# Tuning a minibinder against a Salinigranum DUF2795 domain-containing protein

Target sequence: MNDPSGGGGVEERCERLEYPVMRADAAAAFSDVTVDANGDETNLGVVVSESERDSFANPEELYAELEAAVGEPL

Starting binder: SLRKQIKKLIKKVRKLAKKLGMKEAQRAIARAEKELNSDPNSTRKELLHIQTKLQSYEIVLEKNERAAKAAQ

Backbone model:
Amino acid sequence: MNDPSGGGGVEERCERLEYPVMRADAAAAFSDVTVDANGDETNLGVVVSESERDSFANPEELYAELEAAVGEPL
Amino acid sequence: SLRKQIKKLIKKVRKLAKKLGMKEAQRAIARAEKELNSDPNSTRKELLHIQTKLQSYEIVLEKNERAAKAAQ
């Protein structure tokens, strides 16, 4: 079950969601996105799930959360 | 009780994260378990926050399991 649009960037995927987006819905949307951060594979759905926010108001908030957790620009 | 439900969920998601080899998920679940155990007098609101976080892990992990099977 490959998503034909799965090659889009993280920022573009943040922009595709409908805001405000609940944490669990954002986590599900990123459940198939894995990035390599400093030699360690990181699933962005797990990153979103660990957020202290219950929801995200806009793409910039969600992207900032992901970037902060990964420790580098995505 | 809510603590019992949370402990059961931790066991489920830990097992799945280990089966899938998702080390960052295993660490995230361990942090949630530490949070649960850090205050035996946690309020209902604090416990629900932990539960919601674990339910989100469950969704992510189950989607990854289904995706892995579909790719075989």

All structures and outcomes here are computed predictions, not laboratory measurements.

## Step 1: Tyr57Leu

Does predicted binding drop when the binder carries Tyr57Leu?

Prediction: Yes, it drops.

Tyr57, on the binder's third helix, rests against target Ser49. The leucine variant cannot be placed reliably on the target, so there are no contacts to explain the loss. The starting design remains the reference, meaning the best design so far.

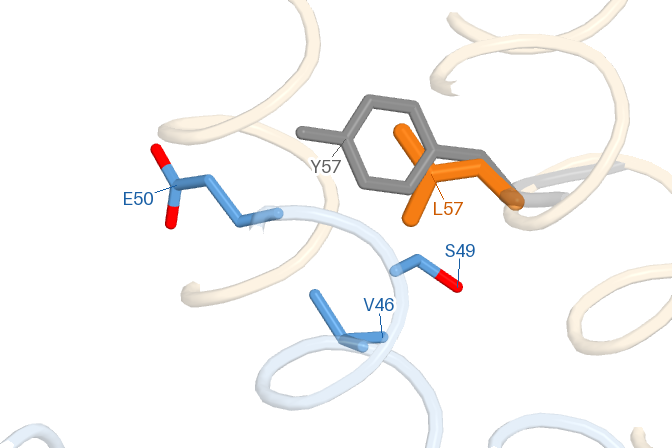
Tyr57Leu laid onto the earlier pose near target Val46, Ser49 and Glu50, with the old side chain gray, the new one orange and target residues blue. Only one of the repeated predictions is pictured each time, with dashes for its possible hydrogen bonds; the description keeps to bonds found in a majority of the models.

## Step 2: Glu24His

Does Glu24His bring stronger predicted binding than the reference?

Prediction: Yes, stronger binding results.

Glu24, on the binder's second helix, lies against target Thr42, Asn43 and Val46 and hydrogen-bonds to the Asn43 backbone. Histidine keeps all of this except the packing against Asn43. Since it adds no contact, the benefit may come from removing a negative charge near an acidic surface. Glu24His is carried forward.

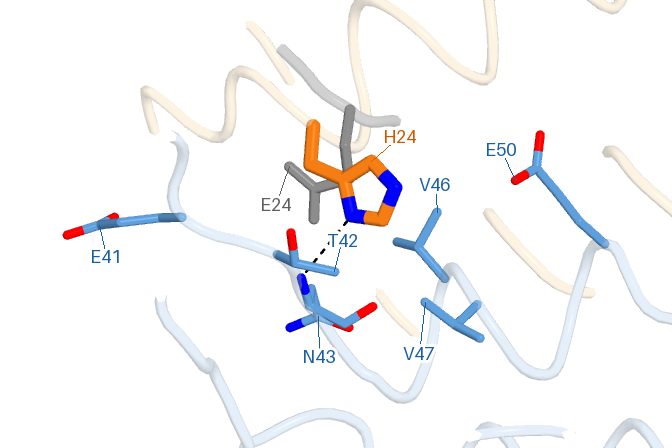
Glu24His beside target Thr42, Asn43 and Val46.

## Step 3: Thr52Asp

Would you expect Thr52Asp to loosen the binder's hold?

Prediction: No, it tightens it.

Thr52, on the binder's third helix, only grazes target Arg23, whereas aspartate forms a salt bridge with it. That charge pair appears to outweigh two losses: binder Arg27's salt bridge with target Asp40, and binder Tyr57's contact with target Val46. Thr52Asp joins the reference.

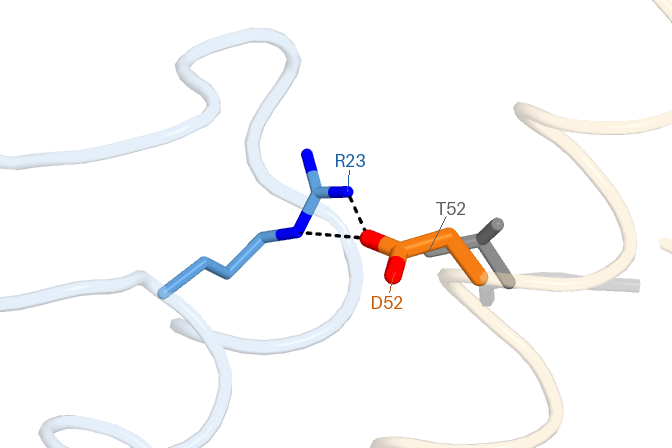
Thr52Asp beside target Arg23.

## Step 4: His24Trp

Is His24Trp predicted to give a stronger binder, a weaker binder or no change?

Prediction: A much weaker binder.

Tryptophan touches target Glu41, Asn43 and Val46, but gives up histidine's contact with Thr42 and its hydrogen bond to the Asn43 backbone. New hydrogen bonds from binder Arg27 to the target's Glu41 backbone and from binder Tyr57 to target Glu50 do not compensate. The double ring is probably too bulky here, and His24 stays.

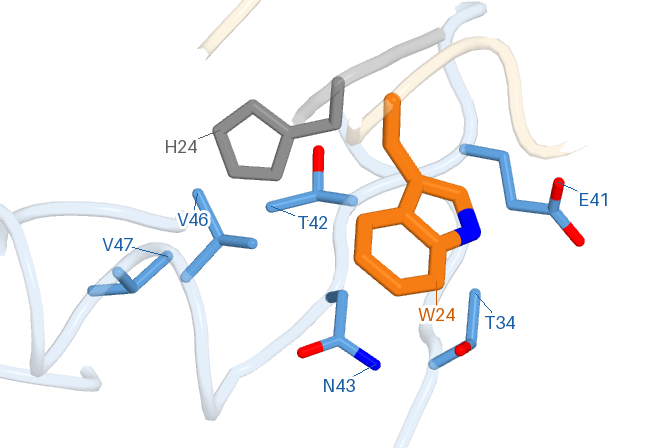
His24Trp among target Glu41, Thr42, Asn43 and Val46.

## Step 5: Asp52Lys

How does modelled binding shift, if at all, with Asp52Lys?

Prediction: It shifts sharply downward.

The binder's Asp52 pairs with target Arg23, and lysine would set one positive charge against another. Repulsion is a likely cause, though the variant yields no dependable bound structure to confirm it. The reference keeps Asp52.

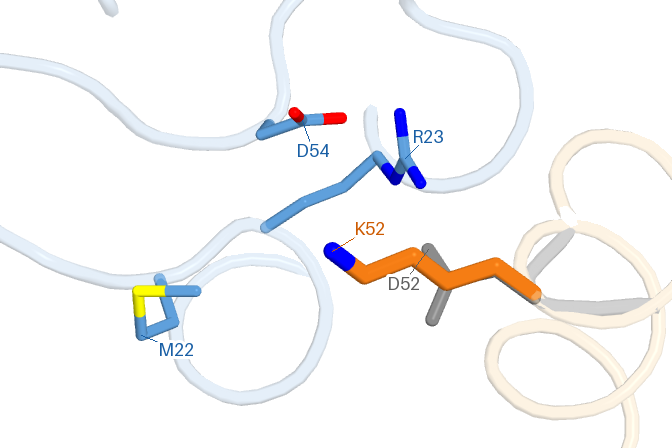
Asp52Lys laid onto the earlier pose near target Met22, Arg23 and Asp54.

## Step 6: Tyr57Leu

Judge Tyr57Leu in a binder that now has His24 and Asp52: does predicted binding drop?

Prediction: No, it climbs steeply.

Tyrosine lies against target Ser49 and Glu50, while leucine meets the hydrophobic Val46. Binder Lys53 gains a contact with target Arg23 and a salt bridge with target Glu52. On the cost side, binder Ser56 loses its hydrogen bond to target Ser49, and binder Glu35 comes near the like-charged target Glu52.

Removing the large tyrosine may let the helix settle differently. The same edit hurts in step 1, so its effect depends on the rest of the binder. Tyr57Leu is carried forward.

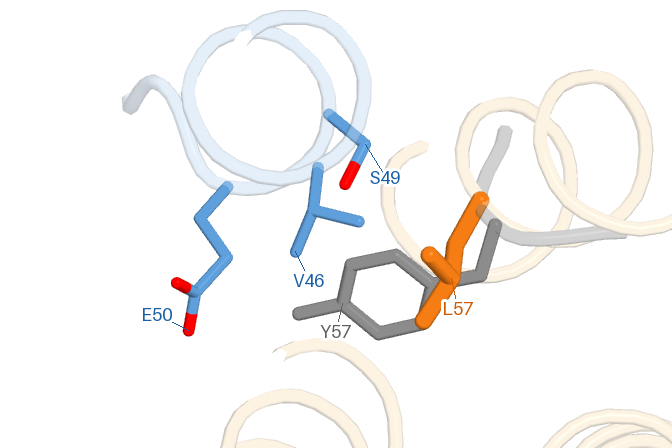
Tyr57Leu beside target Val46, Ser49 and Glu50.

## Step 7: Arg27Pro

Does Arg27Pro strengthen predicted binding?

Prediction: No, binding roughly matches the reference.

Arg27, on the binder's second helix, only brushes target Glu41, and proline makes no lasting contact. Binder Met22 picks up target Asn43, while binder His24 loses its hydrogen bond to that residue's backbone. Proline often disrupts helices, but no net penalty shows here. Arg27 stays.

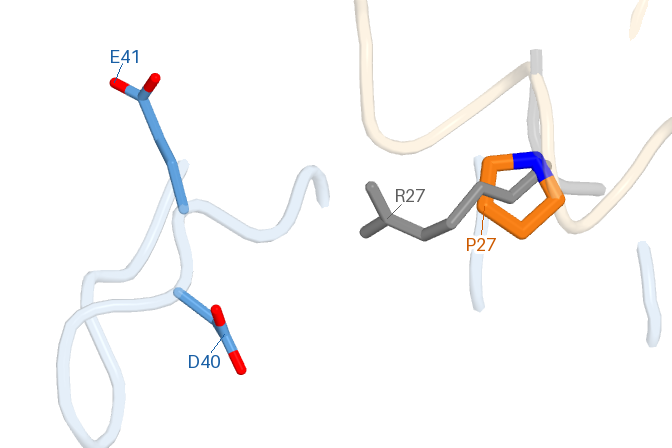
Arg27Pro near target Asp40 and Glu41.

## Step 8: Leu57Ala

Would you expect Leu57Ala to weaken the hold on the target?

Prediction: No, the hold is about the same.

Alanine gives up leucine's packing against target Val46 and just skims Ser49. This suggests that the gain in step 6 owes more to removing tyrosine than to leucine's own contact. The reference retains Leu57.

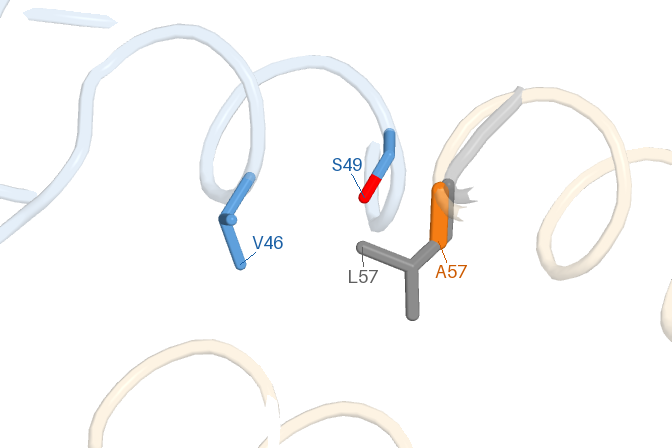
Leu57Ala beside target Val46 and Ser49.

## Step 9: His24Lys

Where does His24Lys belong: predicted stronger, weaker or unchanged?

Prediction: Essentially unchanged.

Lysine trades histidine's links to target Val46 and the Asn43 backbone for a contact with Asp40 and a hydrogen bond to Thr42, which it still packs against. Binder Met22 and Ala25 now lean on target Asn43 and Val46, respectively. The exchanges seem to balance, and His24 stays.

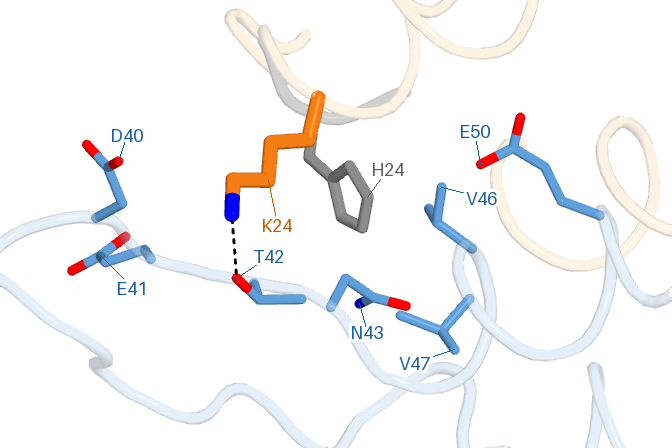
His24Lys among target Asp40, Thr42, Asn43 and Val46.

## Step 10: Leu57His

Which way, if any, does Leu57His shift computed binding?

Prediction: It doesn't shift appreciably.

Histidine keeps the contact with target Val46 and adds packing and a backbone hydrogen bond with target Ser49. Binder Ser56 also gains hydrogen bonds to Ser49. These bring no net benefit, perhaps because polar groups must give up water to form them. Leu57 remains.

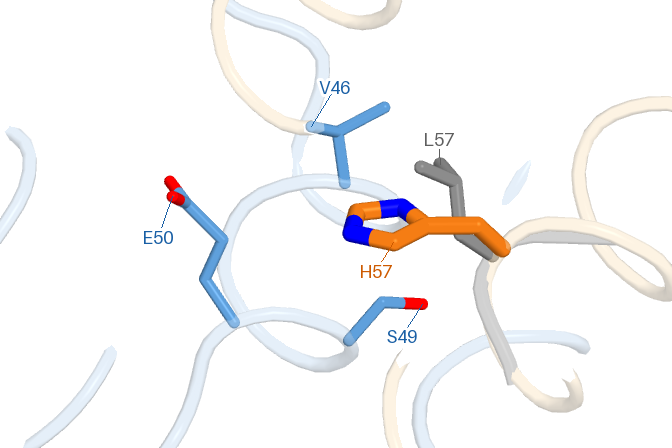
Leu57His beside target Val46, Ser49 and Glu50.

## Step 11: Ala25Leu

Consider Ala25Leu: does predicted binding fall?

Prediction: Yes, it falls a long way.

Ala25, on the binder's second helix, hardly reaches target Val46. Leucine packs against it, but binder His49 loses both its hydrogen bond and its packing with target Glu52. The larger side chain may prop the binder away from that part of the target. Ala25 is kept.

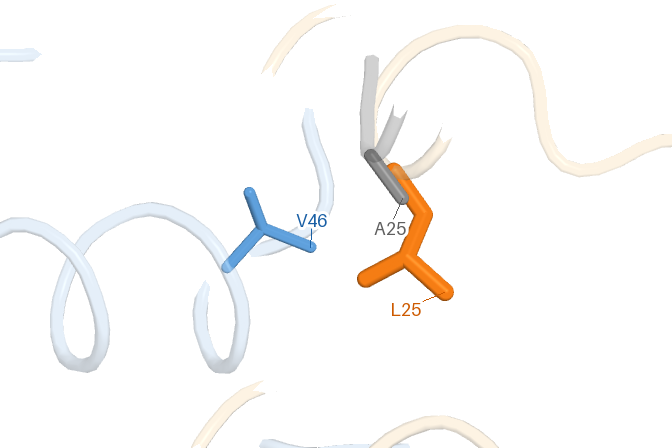
Ala25Leu beside target Val46.

## Step 12: Arg27Ser

Is Arg27Ser predicted to bind more strongly than the reference?

Prediction: No, the two are about level.

Serine drops arginine's glancing touch on target Glu41 and finds no steady partner. As with proline, the result suggests that this binder position contributes little in the current design. The reference is unchanged.

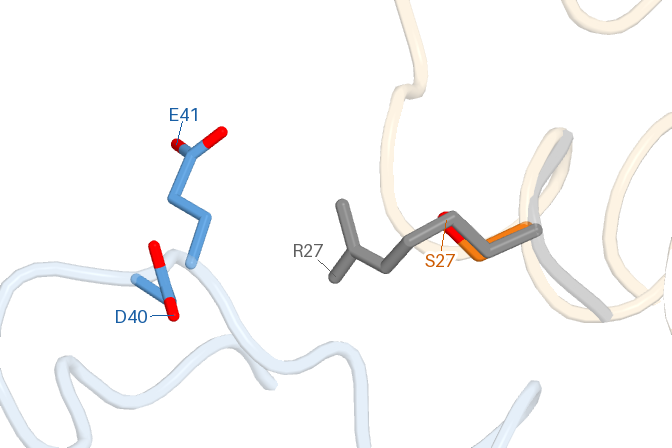
Arg27Ser near target Asp40 and Glu41.

## Step 13: Ala25Ile

Would you expect Ala25Ile to loosen the binder's grip?

Prediction: Yes, it loosens.

Isoleucine turns alanine's faint contact with target Val46 into full packing, and binder Ser56 gains a hydrogen bond to target Ser49. However, binder His49 no longer packs against target Glu52. Added bulk again seems to disturb the fit elsewhere, so Ala25 stays.

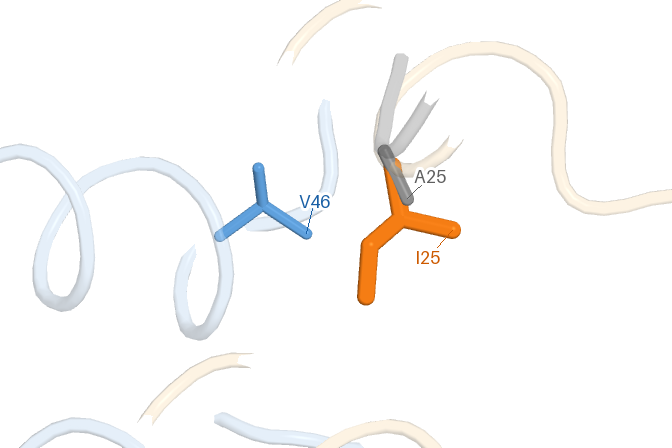
Ala25Ile beside target Val46.

## Step 14: His24Arg

Sort His24Arg by predicted binding: stronger, weaker or no change?

Prediction: No real change.

Arginine still lies against target Thr42, but swaps the Val46 contact and the Asn43 backbone bond for a salt bridge with target Glu50. As with lysine, binder Met22 and Ala25 take up contacts with target Asn43 and Val46, which may help cover the loss. His24 remains.

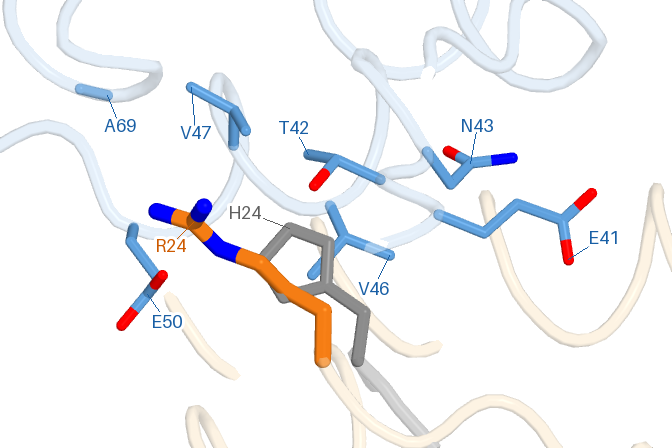
His24Arg among target Thr42, Asn43, Val46 and Glu50.

## Step 15: Ala25Val

How does predicted binding move, if at all, with Ala25Val?

Prediction: It moves downward.

Valine presses on target Val46 where alanine only grazes it, and binder His49 loses its hydrogen bond and packing with target Glu52. Even this modest increase in size appears to be too much, and valine's weaker preference for helices may add to the cost. Ala25 is retained.

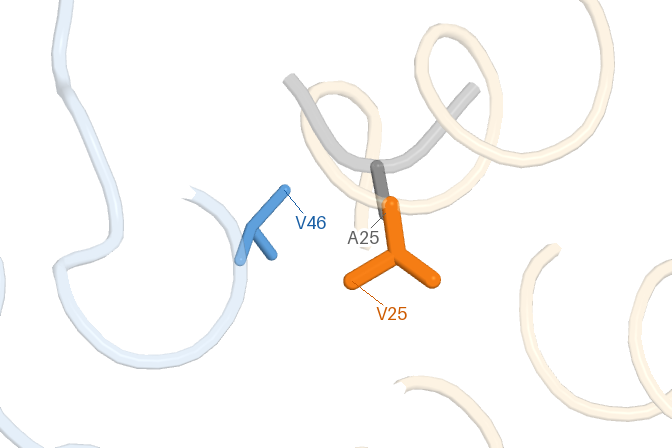
Ala25Val beside target Val46.

## Step 16: Val60Leu

Judge the Val60Leu variant: does modelled binding drop?

Prediction: Yes, it drops.

Val60, on the binder's third helix, nestles against target Ala27, Ser31 and Gly45. Leucine keeps these and reaches target Val46, and binder Lys63 gains a hydrogen bond to the target's Ala28 backbone. But binder Ser56 and Ile59 lose their packing against target Arg23 and Ala28, respectively. The longer side chain may lift the helix off this patch of small residues. Val60 stays.

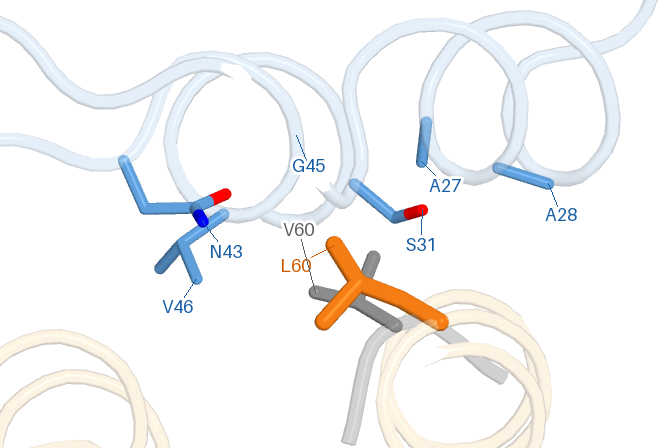
Val60Leu among target Ala27, Ser31, Gly45 and Val46.

## What this target wants from a binder

The best design of the series carries Glu24His, Thr52Asp and Tyr57Leu. It is predicted to bind far better than the start, with a confidently modelled interface.

Final binder: SLRKQIKKLIKKVRKLAKKLGMKHAQRAIARAEKELNSDPNSTRKELLHIQDKLQSLEIVLEKNERAAKAAQ

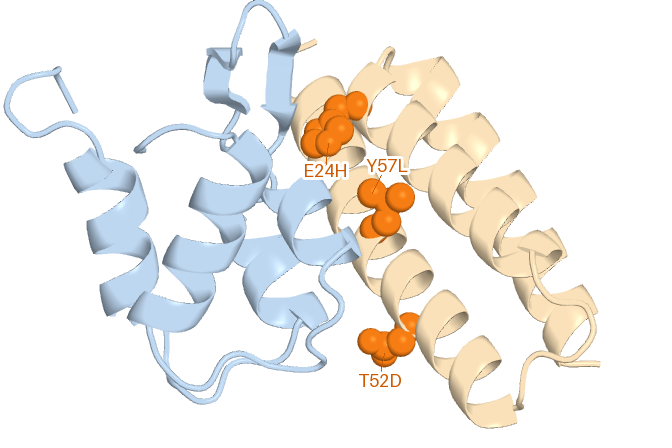
The final complex, with the target pale blue, the binder pale orange and the side chains that differ from the start as orange spheres.

The binder's third helix carries most of the modelled interface. At one end, its His49 and Lys53 engage target Glu52, and its Asp52 pairs with target Arg23. Further along, binder Ser56, Leu57, Ile59, Val60, Lys63 and Asn64 cover a surface of mostly small residues. From the second helix, His24 bonds to the target's Asn43 backbone and Arg31 pairs with target Glu50.

The predictions favor a negative charge at binder position 52, and histidine, lysine or arginine over glutamate at 24. With His24 and Asp52 in place, leucine, alanine and histidine all do better than tyrosine at 57. Alanine is preferred at 25 and valine over leucine at 60, while position 27 is tolerant.

They disfavor lysine facing target Arg23, tryptophan at binder position 24, and extra bulk at 25 or 60, where a new local contact comes with losses elsewhere along the interface.